Fitting a helical minibinder to a nucleotidyltransferase domain

A protein surface made largely of loops poses a mixed chemical problem. Nonpolar side chains lie beside backbone groups that normally bond to water, and a binder that covers the first may also bury the second. The site considered here, on a nucleotidyltransferase domain-containing protein from Desulfobulbus sp., combines such loops with the side of a helix. Every outcome below, like every structure, comes from computation rather than experiment.

The target sequence is: MNDRLLSASGLNVVALDLLRETLAATPMLRRAWLFGSRAKGTARSNSDIDIAVEGLTQSLAVESLRDRLNELPLPYVVDVQSLENIKNAKLSEHISRCGLLLFEGKRDLRDTAV

The starting binder, 78 residues long, is: HEEEEEEEEEEKKELLIEMIEQMFDHFKEQIKNGKDPEEVKEFFGKRLELFVERFGSKEAGKEIKKLAEEMLNKILQQ

The target's site has three parts. N12 leads into a helix bearing V13, V14, A15, L18 and E21. A second stretch leaves a helix at N70 and E71 and continues as a loop through L72, P73, L74, P75, Y76 and V77. A polar loop supplies R44, S45 and N46. The binder meets these with its first helix, which carries positions 15 to 33, and its second, which carries positions 43 to 55. Each variant is made from the best design so far, called the incumbent, and compared with it.

The first variant makes the change F51L in the binder's second helix, where the phenylalanine rests against target P73. Predicted binding is greatly reduced, and the starting design remains the incumbent. The model finds no dependable placement for the variant, so there are no new contacts to read. Leucine is also nonpolar, but it probably lacks the reach and flat face with which an aromatic ring covers a proline.

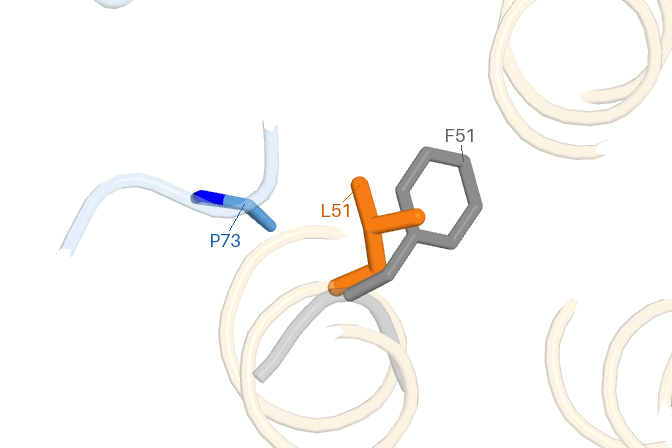
The binder's F51L change beside target P73, with the old side chain gray, the new one orange and target residues blue. Each close-up shows one of several predicted models, with close polar atoms joined by dashes; the discussion ignores those that don't recur across predictions.

H26N alters a first-helix histidine that lies against target N46 and P75 and hydrogen bonds to the P75 backbone. This variant is a better predicted binder and becomes the incumbent. The asparagine keeps the backbone bond and the N46 contact, though it no longer packs against P75. Nearby, binder Q22 trades its hydrogen bond to target Y76 for packing on P75 and Y76, and binder R47 gains a bond to the Y76 backbone. The smaller side chain may let its neighbors settle more closely around the loop.

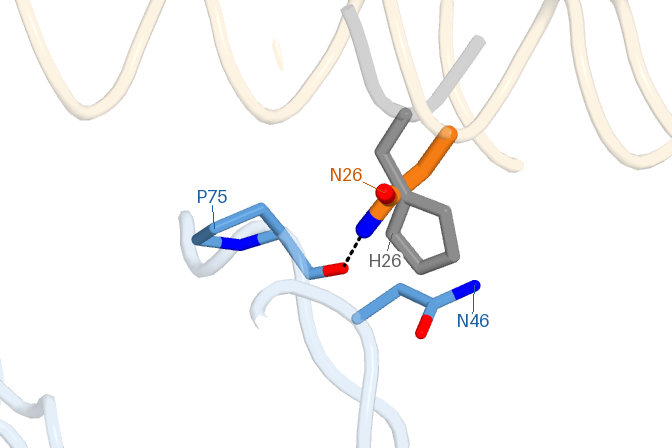
H26N in the binder, shown with target N46 and P75.

Binder L15, in the first helix, touches target N12 and V14 and bonds to N12 through its backbone. With L15Q, predicted binding is essentially unchanged, and the incumbent stays. Glutamine preserves those contacts and adds hydrogen bonds to the backbone of target V13 and V14, while binder M19 reaches target L74. The new bonds may do little more than repay the cost of taking an amide out of water.

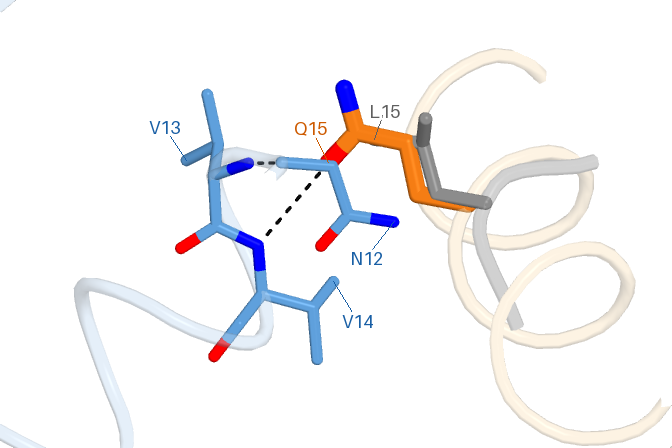
L15Q in the binder, shown with target N12, V13 and V14.

F43P replaces a second-helix phenylalanine that packs against target V77. The variant is less likely to bind, by the model, and is set aside. Proline makes no lasting contact with the target. Binder Q22 and R47 pick up hydrogen bonds to target S45 and the L72 backbone, respectively, but Q22 stops packing on Y76. The cost could come from uncovering V77 or from straining the helix, since proline has no backbone NH to offer.

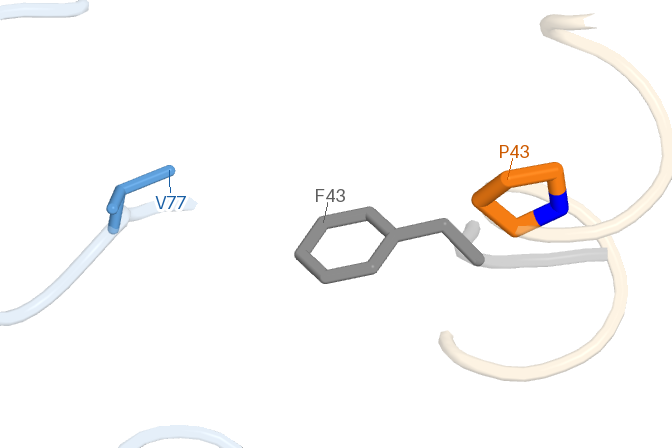
F43P in the binder, shown with target V77.

Binder R47 reaches from the second helix to hydrogen bond with the backbone of target N70, L74 and Y76, and with the N70 side chain. The change R47K is expected to hurt, so arginine stays. Lysine bonds to the backbone of N70, L72 and L74 and lies against P73 and L74, but it misses Y76 and the N70 side chain. Since the charge is the same, geometry is the likelier cause: a compact ammonium group presents its hydrogens differently from a flat guanidinium.

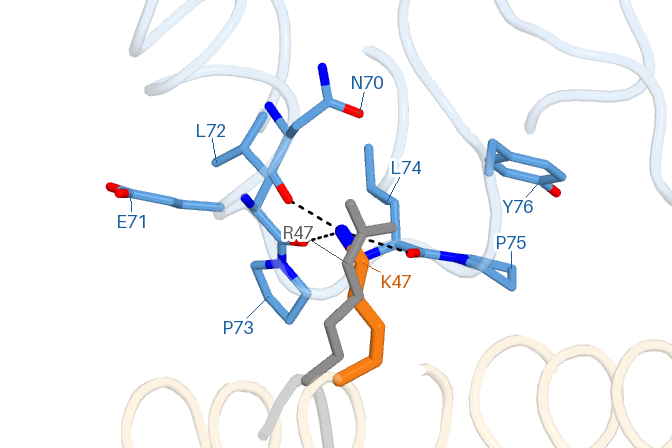
R47K in the binder, shown with the target stretch from N70 to Y76.

F55I changes a second-helix residue that covers V14 and L18 on the target's helix. The result is a much poorer predicted binder, and the incumbent is retained. No reliable pose emerges. Isoleucine is shorter and branches close to the backbone, so it may be unable to fill the space that the ring occupies.

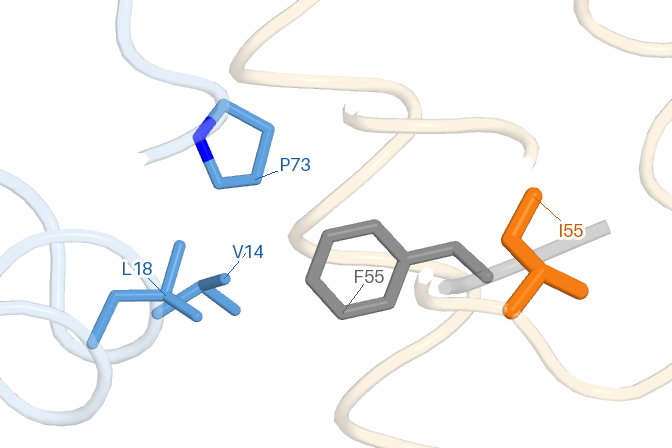
F55I in the binder, shown with target V14, L18 and P73.

R47E returns to the binder arginine that bonds to target N70, L74 and Y76, this time reversing its charge. Predicted binding is sharply reduced, and the change is dropped. The model cannot place this variant with confidence. Arginine's backbone partners are presumably carbonyl oxygens, and a carboxylate would face them with oxygens of its own and no hydrogen to donate.

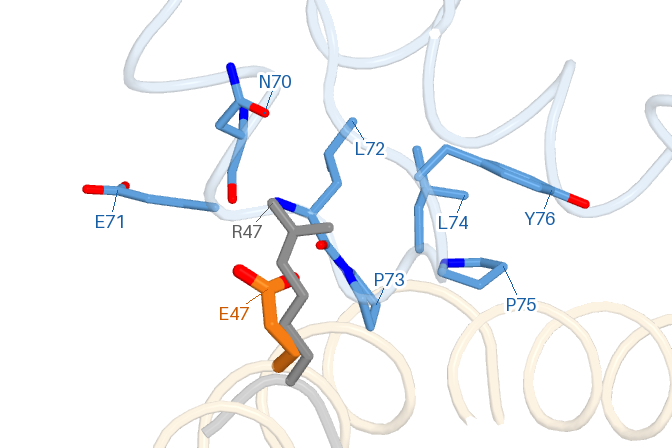
R47E, with the variant laid onto the earlier design's pose, shown with target residues N70 through Y76.

The next variant combines L16D and Q22L in the binder's first helix. L16 has been seen packing on target V14, while Q22 lies against target S45, P75 and Y76. Together the changes make binding far less likely, by the model, and neither is kept. There is no trustworthy pose to inspect. One change puts a charge near a nonpolar surface and the other removes an amide beside polar groups, but their effects cannot be separated.

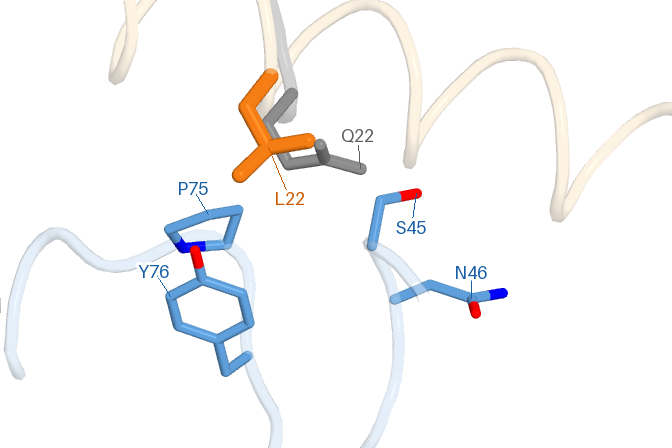
The binder's Q22L change, shown with target S45, N46, P75 and Y76.

Binder M19, also in the first helix, packs on target N12 and V14. M19H gives a far poorer predicted binder and is discarded. The histidine makes plausible contacts, bonding to target N12 and the P73 backbone and touching V14 and A15, and binder N26 and Q30 gain contacts farther along. Binder L15, however, loses its hold on N12 and V14 altogether. A rigid, polar ring may fit this spot only by displacing the neighboring part of the helix.

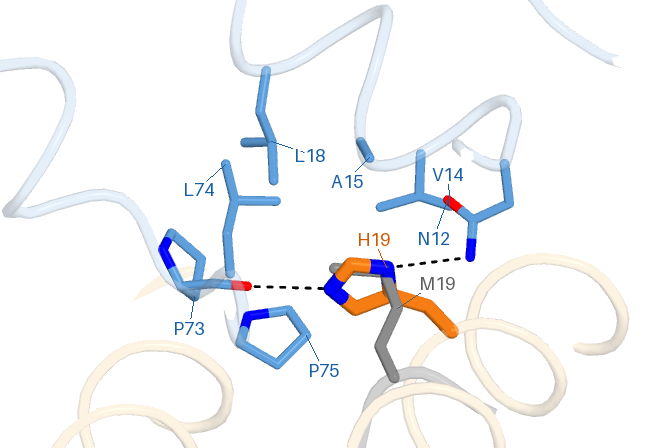
M19H in the binder, shown with target N12, V14, A15, L18, P73, L74 and P75.

Q30D changes a first-helix glutamine that has no steady partner on the target. Predicted binding is improved, and this variant takes over as the incumbent, carrying H26N with it. The aspartate hydrogen bonds to target N46, while binder E29 gives up its own bond to that residue. Position 30 may offer a better angle on the N46 amide, and the nearby target R44 may make a negative charge welcome.

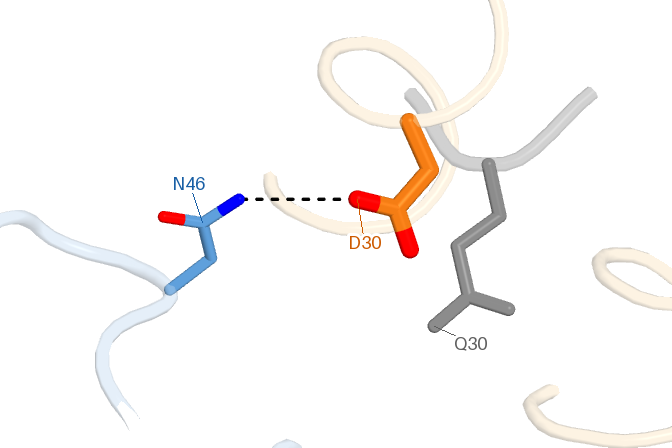
Q30D in the binder, shown with target N46.

Binder L50 packs against target P73 from the second helix. L50K leaves predicted binding about where it was and is not adopted. The lysine only grazes target E71 and P73, and binder D30 loses its bond to N46. Leucine's contact with the proline therefore seems less important than that of the adjacent binder F51.

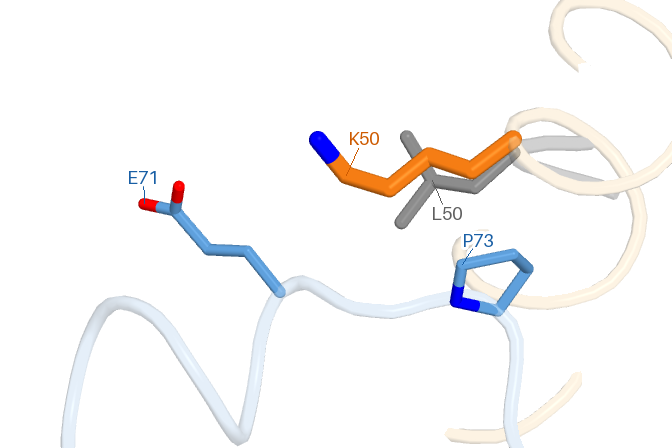
L50K in the binder, shown with target E71 and P73.

F44L replaces the second-helix phenylalanine that sits against target P75. The change is expected to hurt badly, and the incumbent stands. Leucine makes no steady contact with the target, and a new bond from binder Q22 to the target's S45 backbone evidently does not compensate. As at position 51, the smaller side chain seems unable to do the work of an aromatic ring beside a proline.

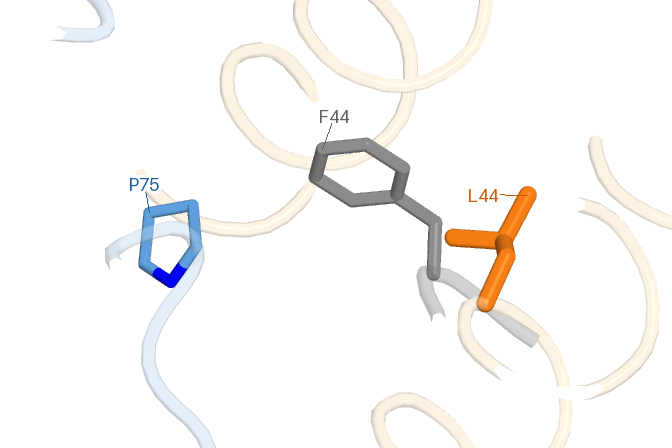
F44L in the binder, shown with target P75.

E29L and N33E are made together, toward the end of the binder's first helix. In the incumbent, E29 hydrogen bonds to target S45 and N33 has no consistent contact. The variant is more likely to bind, by the model, so both changes pass into a new incumbent. L29 packs against target N46, while E33 bonds to N46 and forms a salt bridge with target R44. In effect, a negative charge moves one helical turn to meet an arginine, and a nonpolar contact takes its old place. Either change, or both, could account for the gain.

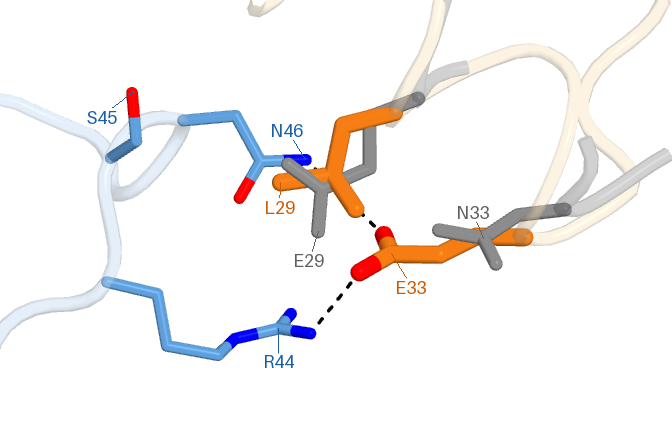
E29L and N33E in the binder, shown with target R44, S45 and N46.

M19I revisits the binder methionine lying on target N12 and V14. Predicted binding shows no real change, and methionine is retained. Isoleucine keeps both contacts and adds target L74, while binder M23 loses touch with P73. Taken with the histidine result, this suggests that position 19 favors a nonpolar, nonaromatic side chain but allows some variation in shape.

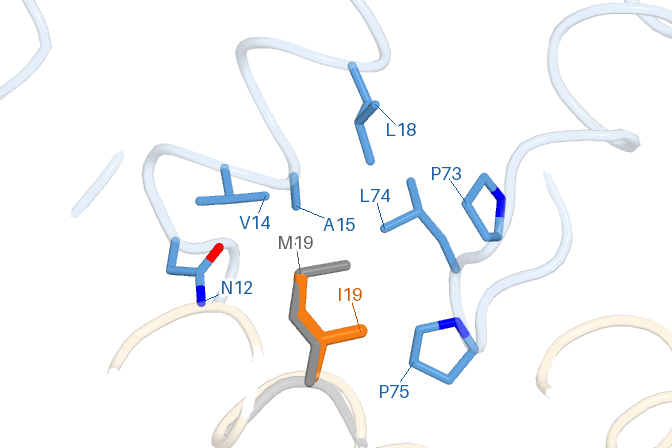
M19I in the binder, shown with target N12, V14, A15, L18, P73, L74 and P75.

R47Q removes the charge from the binder arginine, which now packs on target N70 as well as bonding to N70, L74 and Y76. The variant is about as likely to bind as the incumbent, by the model, and does not replace it. Glutamine bonds to the backbone of target L72 and L74, and binder F43 gains contact with Y76. Positive charge thus appears dispensable here. Arginine and glutamine share a flat group that donates hydrogen bonds, which lysine and glutamate lack, although the contacts alone do not explain the ordering and this comparison uses a later incumbent.

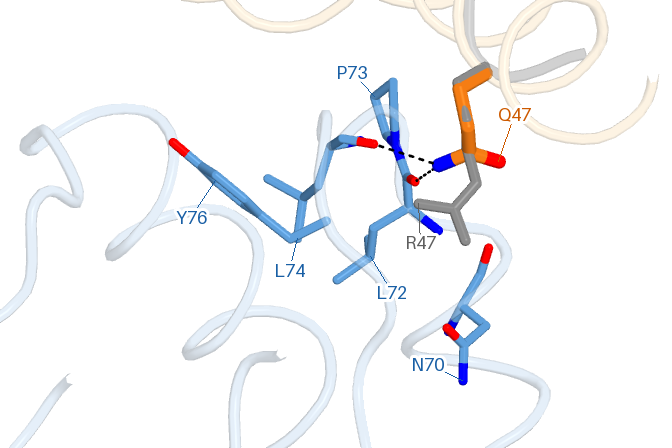
R47Q in the binder, shown with target N70, L72, P73, L74 and Y76.

F55E puts an acid in place of the binder phenylalanine, which in this incumbent packs on target L18. Predicted binding is reduced, and the change is not kept. Glutamate finds no steady partner. Binder M19 and R54 gain contacts with target A15 and L18, respectively, while binder L50 leaves P73. Neither substitute at position 55 appears to replace the ring's packing. The contacts do not explain why isoleucine costs more, and the two were tried on different incumbents.

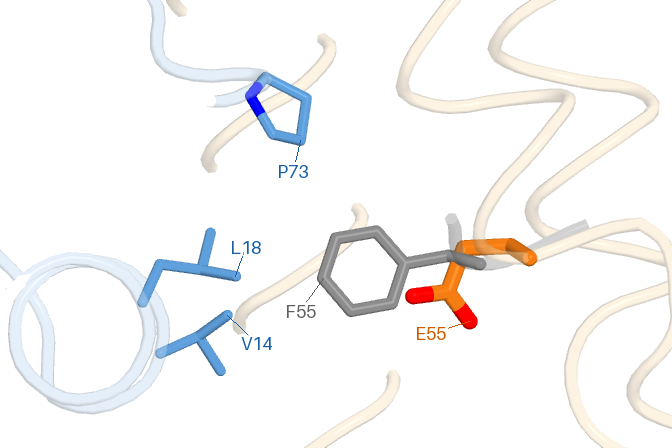
F55E in the binder, shown with target V14, L18 and P73.

The best design overall carries H26N, E29L, Q30D and N33E. It is a far better predicted binder than the starting design, and its interface is modelled with confidence.

Its sequence is: HEEEEEEEEEEKKELLIEMIEQMFDNFKLDIKEGKDPEEVKEFFGKRLELFVERFGSKEAGKEIKKLAEEMLNKILQQ

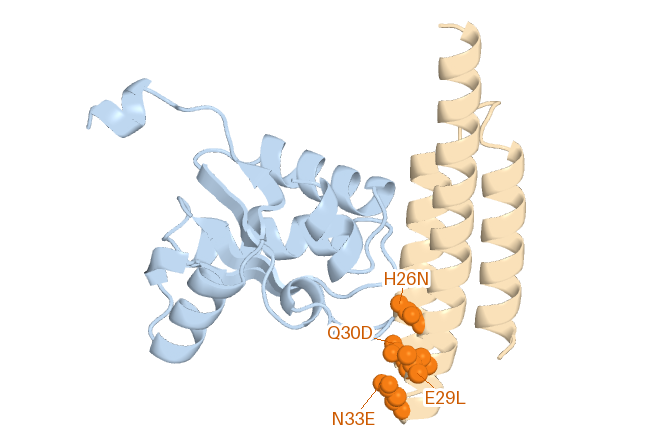
The whole final complex, with the target pale blue, the binder pale orange and the side chains that differ from the start as orange spheres.

The predictions favor a binder that covers this target's nonpolar surface with aromatic rings: F44 on target P75, F51 on P73, F55 on L18 and, with less certainty about the reason, F43 on V77. Binder position 19 suits methionine or isoleucine against target V14, and position 47 suits arginine or glutamine facing the loop backbone. Positions 15 and 50 each tolerate the polar substitute tried. All the predicted gains come from the binder residues facing the target's R44 to N46 loop, with a small amide at 26, an aspartate at 30, and the pairing of leucine at 29 with glutamate at 33. The predictions disfavor shrinking the phenylalanines or giving position 55 a negative charge, along with proline at 43, histidine at 19, lysine or especially glutamate at 47, and aspartate at 16 combined with leucine at 22.